# Shaping a nanobody against the tellurite resistance protein TerB

The target was TerB, a tellurite resistance protein from Cytophagales, or possibly one domain of it. The site was a mostly helical surface, with a hydrophobic patch bordered by charged side chains and a short loop.

Target sequence: MDSTTKKALLLLKSLIFHYHGLDEEEREMLEKTADSIQAKDEMEWANNFIAEDYLSAFKRSRQFLSKVFIRMNESDRVKYLMEVWEETHKKGYVTEMETTAILTLSKDWQVEKKFLERVKD

Starting nanobody: QVQLVESGGGPVEAGGSLRLSCAASGRNFHLYAHAWFRQAPGKEREFLSVLASAFGRSSIADSVKGRFTMSRDPAKITVYLQMNGLKPEDTAVYYCAAFLASSDSDLTDEDEYDDWGQGTQVTVSS

Residues are numbered sequentially along each chain, without an antibody numbering scheme. All structures and binding outcomes here were computed rather than measured.

## CDR3's polar edge and CDR1's hydrophobic contacts

The first variant combined S to N at position 103 with D to E at position 114, both in CDR3. The serine had rested against target K107 and hydrogen bonded to E112 through both backbone and side chain, while the aspartate had formed a salt bridge with target K120. Predicted affinity was far lower, and the complex could not be modelled reliably. Both replacements are longer and may have misaligned these polar contacts, but their effects could not be separated.

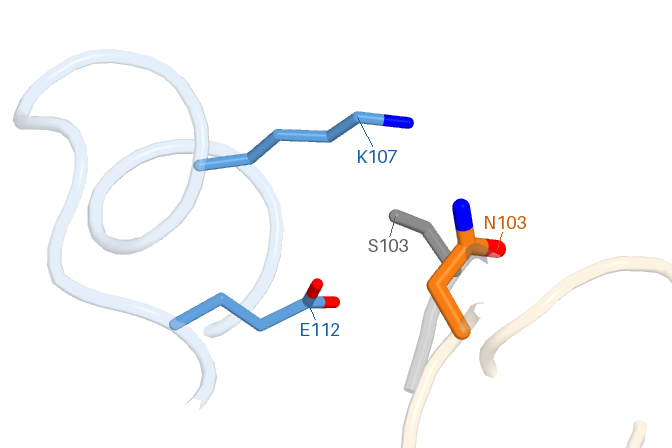
S to N at position 103 near target K107 and E112, with the old side chain in gray, the new one in orange and target residues in blue. Dashes in these pictures mark polar contacts in a single prediction; the text goes by what most predictions agree on, which may be fewer bonds.

In CDR1, L to R at position 31 replaced a leucine nestled among target W85, T99, L103, L116 and V119. The predicted effect was strongly negative. No dependable pose emerged, plausibly because a long, charged side chain is costly to bury in a hydrophobic patch.

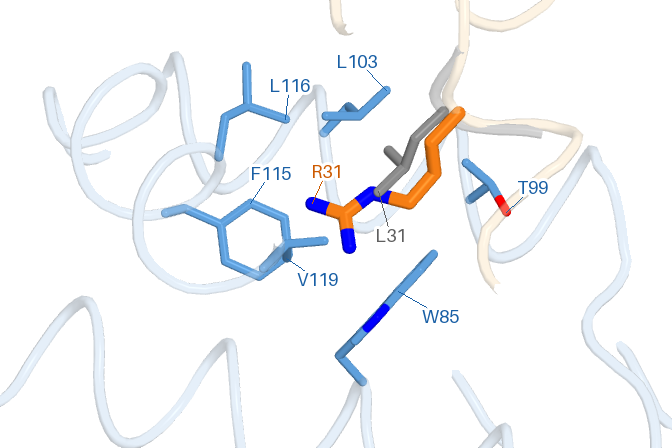
L to R at position 31, overlaid on the earlier design's pose, with target W85, T99, L103, F115, L116 and V119.

Next, L to V at position 31 was paired with S to A at position 103, altering the contacts with both that patch and target K107 and E112. The pair underperformed in silico, and its placement was uncertain. Lost hydrophobic reach, the missing hydroxyl or both could have been responsible.

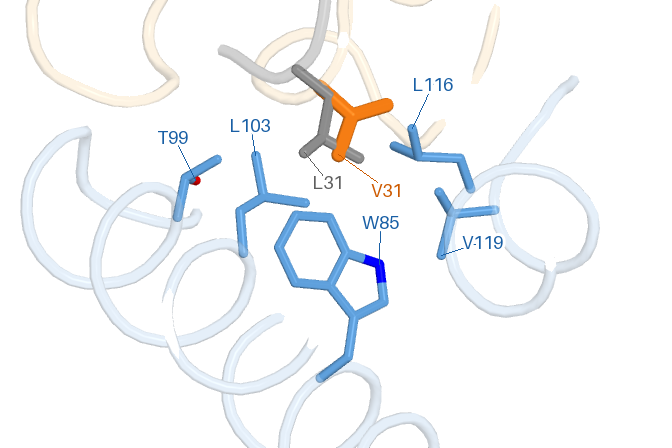
L to V at position 31, with target W85, T99, L103, L116 and V119.

L to N at position 100 changed a CDR3 leucine that lay against target K120. This was predicted to impair binding severely, and left no trustworthy pose. Lysine has a hydrocarbon stem beneath its charged tip, which leucine probably covered better than a polar amide could.

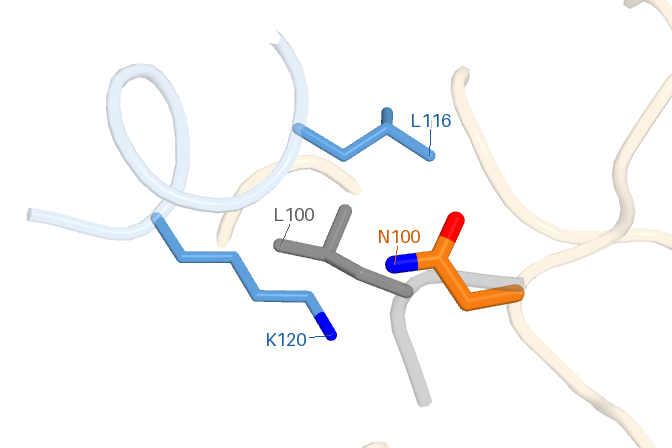
L to N at position 100, with target L116 and K120.

L to S at position 31 returned to the leucine in the patch around target W85 and L103. Predicted affinity fell sharply, and the nanobody's position was again unresolved. Small, polar serine would likely leave that surface poorly filled.

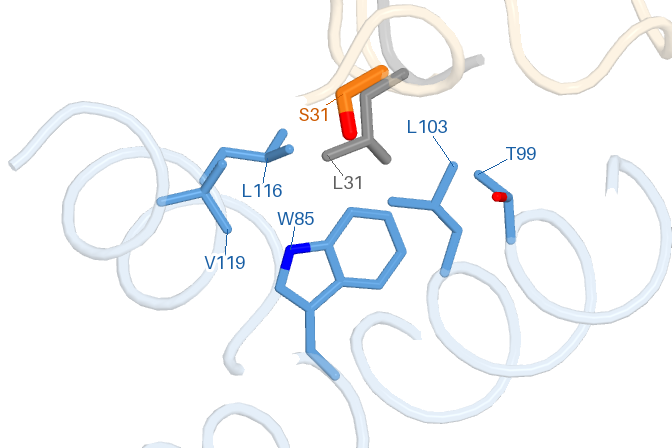
L to S at position 31, overlaid on the earlier design's pose, with target W85, T99, L103, L116 and V119.

S to A at position 103 was then tried alone, on the serine touching target K107 and E112. It was expected to reduce affinity greatly, even more than when paired with valine. Without a reliable structure that difference went unexplained, but the loss suggested that the hydroxyl's bond to E112 mattered.

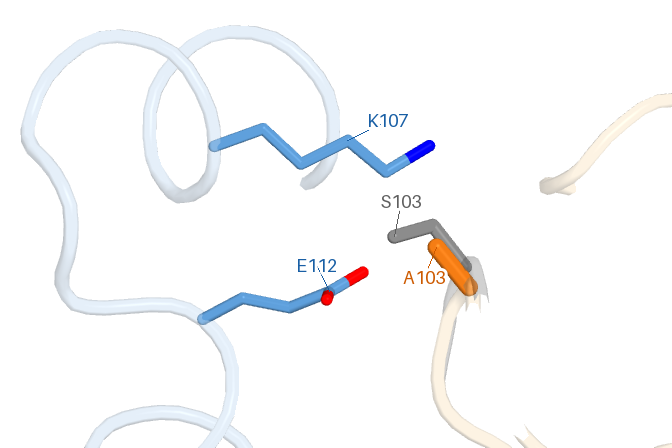
S to A at position 103, with target K107 and E112.

## The target's loop and central patch

H to Y at position 30 replaced a CDR1 histidine that hydrogen bonded to the backbone of target V94 and lay across T95, E96 and T99. The variant outperformed the starting nanobody in silico and became the best design so far. Tyrosine kept the packing without the hydrogen bond, and binder S102 gained contact with target E112. The broader ring may have covered this surface better.

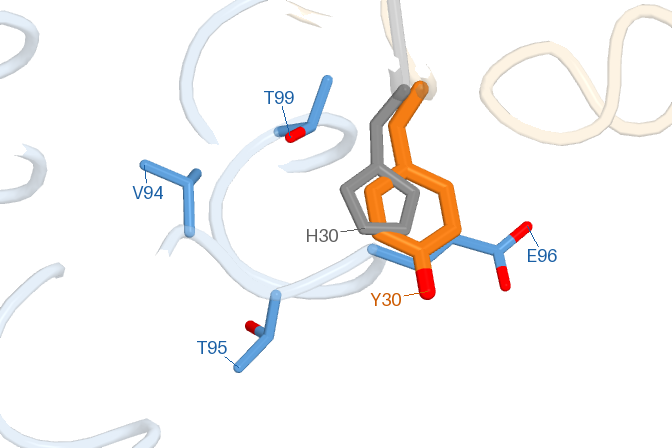
H to Y at position 30, with target V94, T95, E96 and T99.

Building on that, L to I at position 31 came with F to W at position 55, in CDR2. In this background, the leucine touched target W85, T99, L103 and V119, and the phenylalanine touched L103 and E112. The predicted effect was positive, and both were carried forward. Isoleucine added target L116 to its contacts, while tryptophan kept the same partners. A closer hydrophobic fit was plausible, though neither substitution could be credited alone.

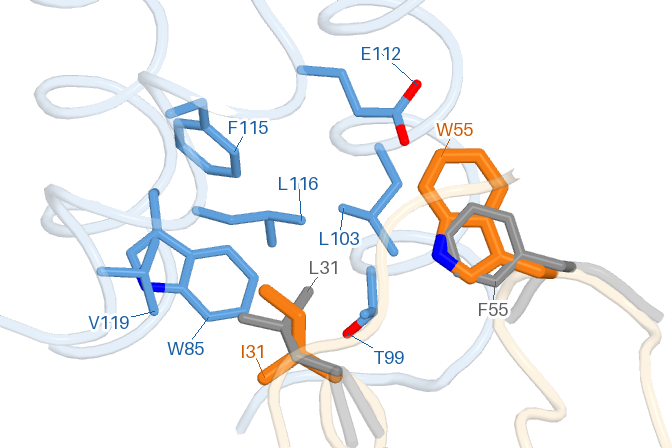
L to I at position 31 and F to W at position 55, with target W85, T99, L103, E112, F115, L116 and V119.

## CDR3 beside the charged rim

D to W at position 104 replaced an aspartate that formed a salt bridge with target K113 but also sat near the like charge of E112. Predicted affinity was lower than for the best design so far. Tryptophan only grazed E112, and binder S102 lost contact with K113. The salt bridge was apparently worth more than any relief from repulsion.

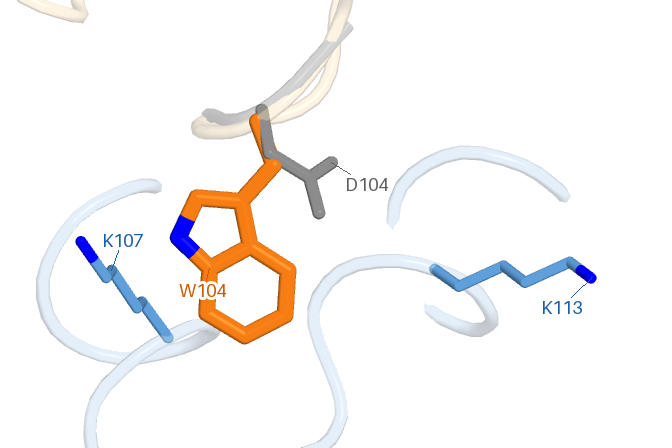
D to W at position 104, with target K107 and K113.

S to D at position 103 revisited the serine that leaned on target K107 and bonded to E112. It was predicted to impair binding. Aspartate kept the backbone hydrogen bond and gained a salt bridge with K107, while binder R27 formed one with target E86. However, the side-chain bond to E112 was gone. As with alanine, losing the hydroxyl probably hurt, and here a negative charge also sat beside the glutamate.

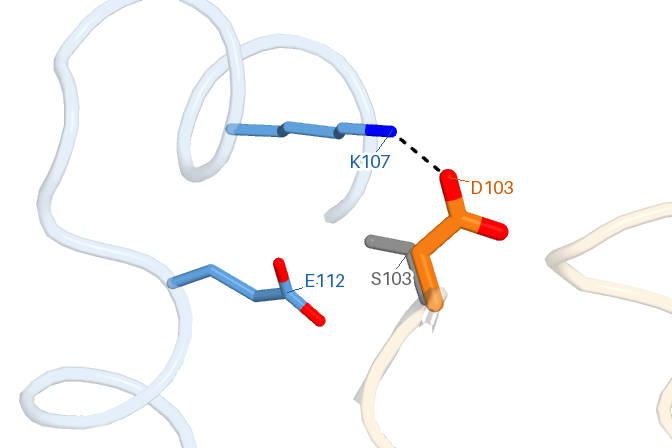
S to D at position 103, with target K107 and E112.

## In and around CDR1 and CDR2

H to Y at position 34 altered a CDR1 residue with no persistent target contact. It was expected to enhance affinity, and this variant became the best design so far. Tyrosine made no lasting contact either, but binder N28 gained a hydrogen bond to target T99, while binder S53 lost one to E96. The contacts did not settle the cause, which may have been a shift in loop shape.

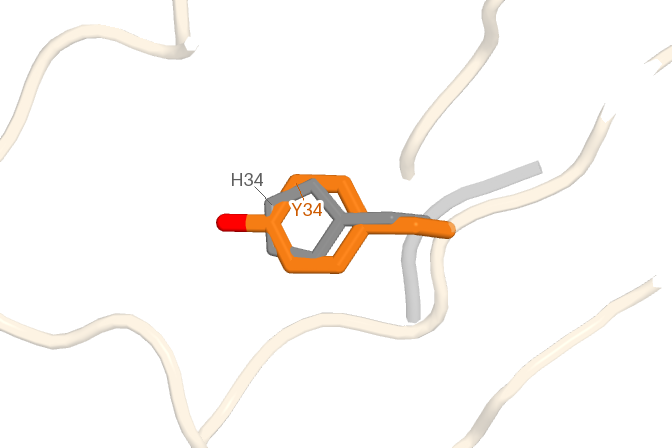
W-free close-up of H to Y at position 34, with no target residue near enough to draw.

W to Y at position 55 exchanged the ring that now rested on target L103 and K107. The predicted effect was neutral, so tryptophan stayed. Tyrosine kept L103 and traded the K107 contact for a hydrogen bond to E112, while binder N28 lost its bond to target T99. The gains and losses may have roughly cancelled.

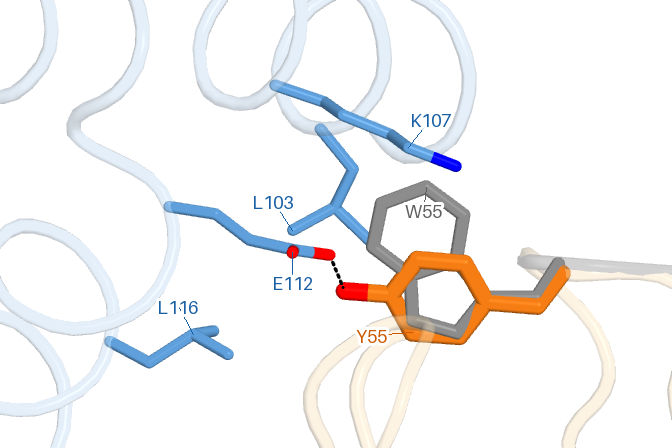
W to Y at position 55, with target L103, K107, E112 and L116.

I to V at position 31 trimmed a methyl group from the side chain touching target W85, T99, L103 and L116. The variant underperformed in silico. Valine reached only W85, and binder N28, W55 and L100 lost contacts with target T99, K107 and V119, respectively. New hydrogen bonds, from binder Q1 to target D121 and from N28 to V119 and D121, did not compensate. Valine seemed too short for the patch, allowing the nanobody to shift.

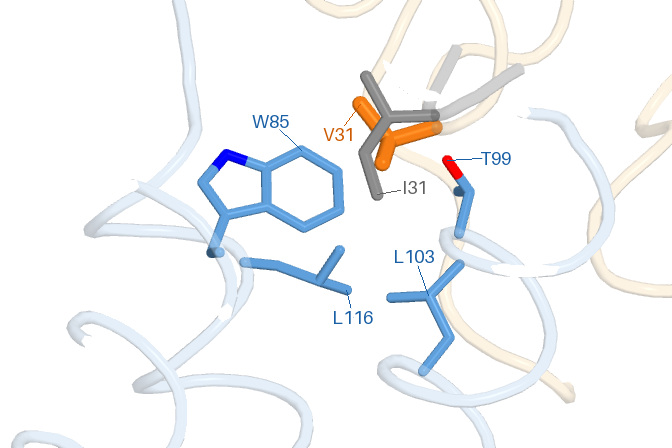
I to V at position 31, with target W85, T99, L103 and L116.

## The flanks of the patch

Y to W at position 30 was combined with L to F at position 100. The tyrosine had covered target T95, E96 and T99, and the leucine had touched V119 and K120. Predicted affinity dropped steeply. Both new rings kept those partners, and tryptophan added a hydrogen bond to the backbone of target V94, although binder W55 lost contact with K107. These contacts hardly explained so large a drop, and either substitution could have caused it.

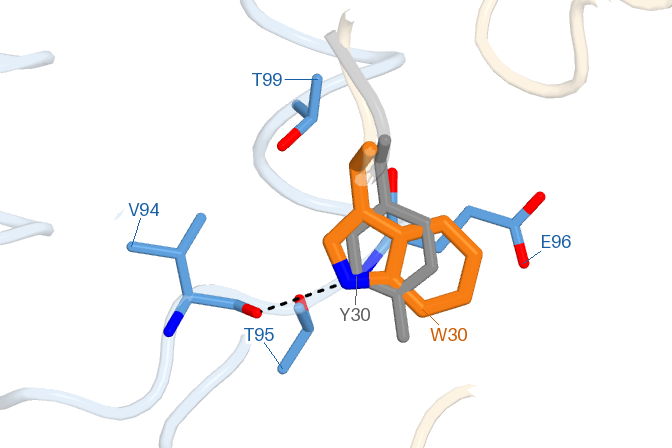
Y to W at position 30, with target V94, T95, E96 and T99.

R to K at position 57 changed a CDR2 residue that did not consistently touch the target. Predicted affinity was essentially unchanged, and arginine was retained. Lysine also stayed clear of the target and kept the positive charge, which probably made the exchange unimportant.

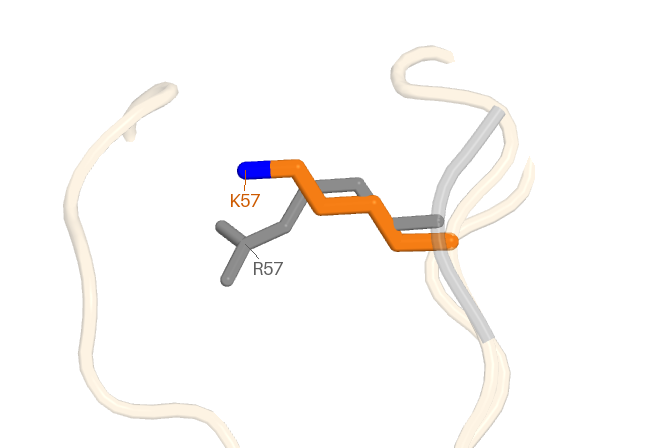
R to K at position 57, with no target residue near enough to draw.

N to S at position 28 shortened a CDR1 side chain that lay against target W85 and hydrogen bonded to H89 and T99. The two designs performed about equally in silico, so asparagine remained. Serine preserved the W85 and H89 contacts but not the bond to T99, suggesting that this bond contributed little.

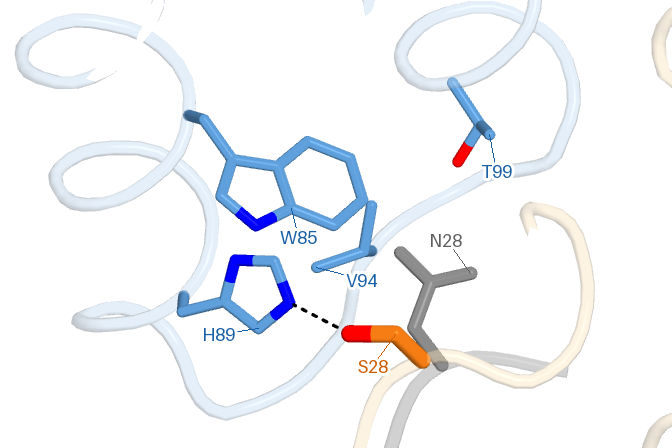
N to S at position 28, with target W85, H89, V94 and T99.

## What the TerB surface wants

The best design overall carried H to Y at position 30, L to I at position 31, H to Y at position 34 and F to W at position 55. Its predicted affinity was far higher than the starting nanobody's, and its interface was modelled with confidence.

Final nanobody: QVQLVESGGGPVEAGGSLRLSCAASGRNFYIYAYAWFRQAPGKEREFLSVLASAWGRSSIADSVKGRFTMSRDPAKITVYLQMNGLKPEDTAVYYCAAFLASSDSDLTDEDEYDDWGQGTQVTVSS

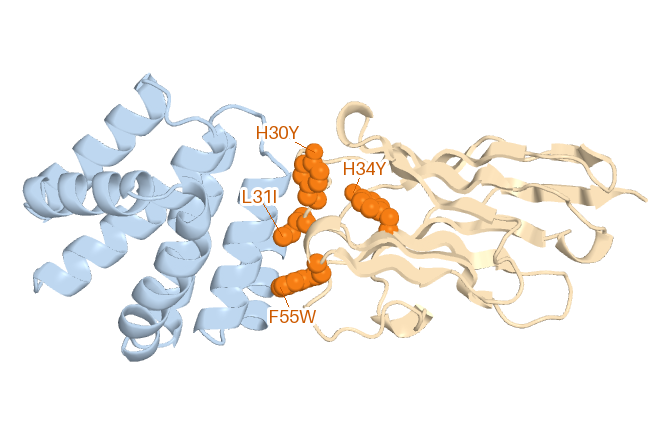
The final complex, with the target in pale blue, the binder in pale orange and side chains that differ from the start as orange spheres.

The predictions favored a hydrophobic side chain of isoleucine or leucine size at binder position 31, filling the patch of target W85, T99, L103 and L116. Around it, they favored tyrosine at binder position 30, tryptophan or tyrosine at 55 and leucine at 100. Tyrosine at 34 appeared to help indirectly, while positions 28 and 57 tolerated conservative changes.

At the charged rim, the models preferred serine at binder position 103 to bond with target E112, and aspartate at 104 to pair with K113. Binder R72 and D114 kept salt bridges with target E96 and K120, though neither was tested alone.

The predictions argued against charged, polar or undersized residues at binder position 31, asparagine at 100, losing the hydroxyl at 103, tryptophan at 104, and enlarging positions 30 and 100 together.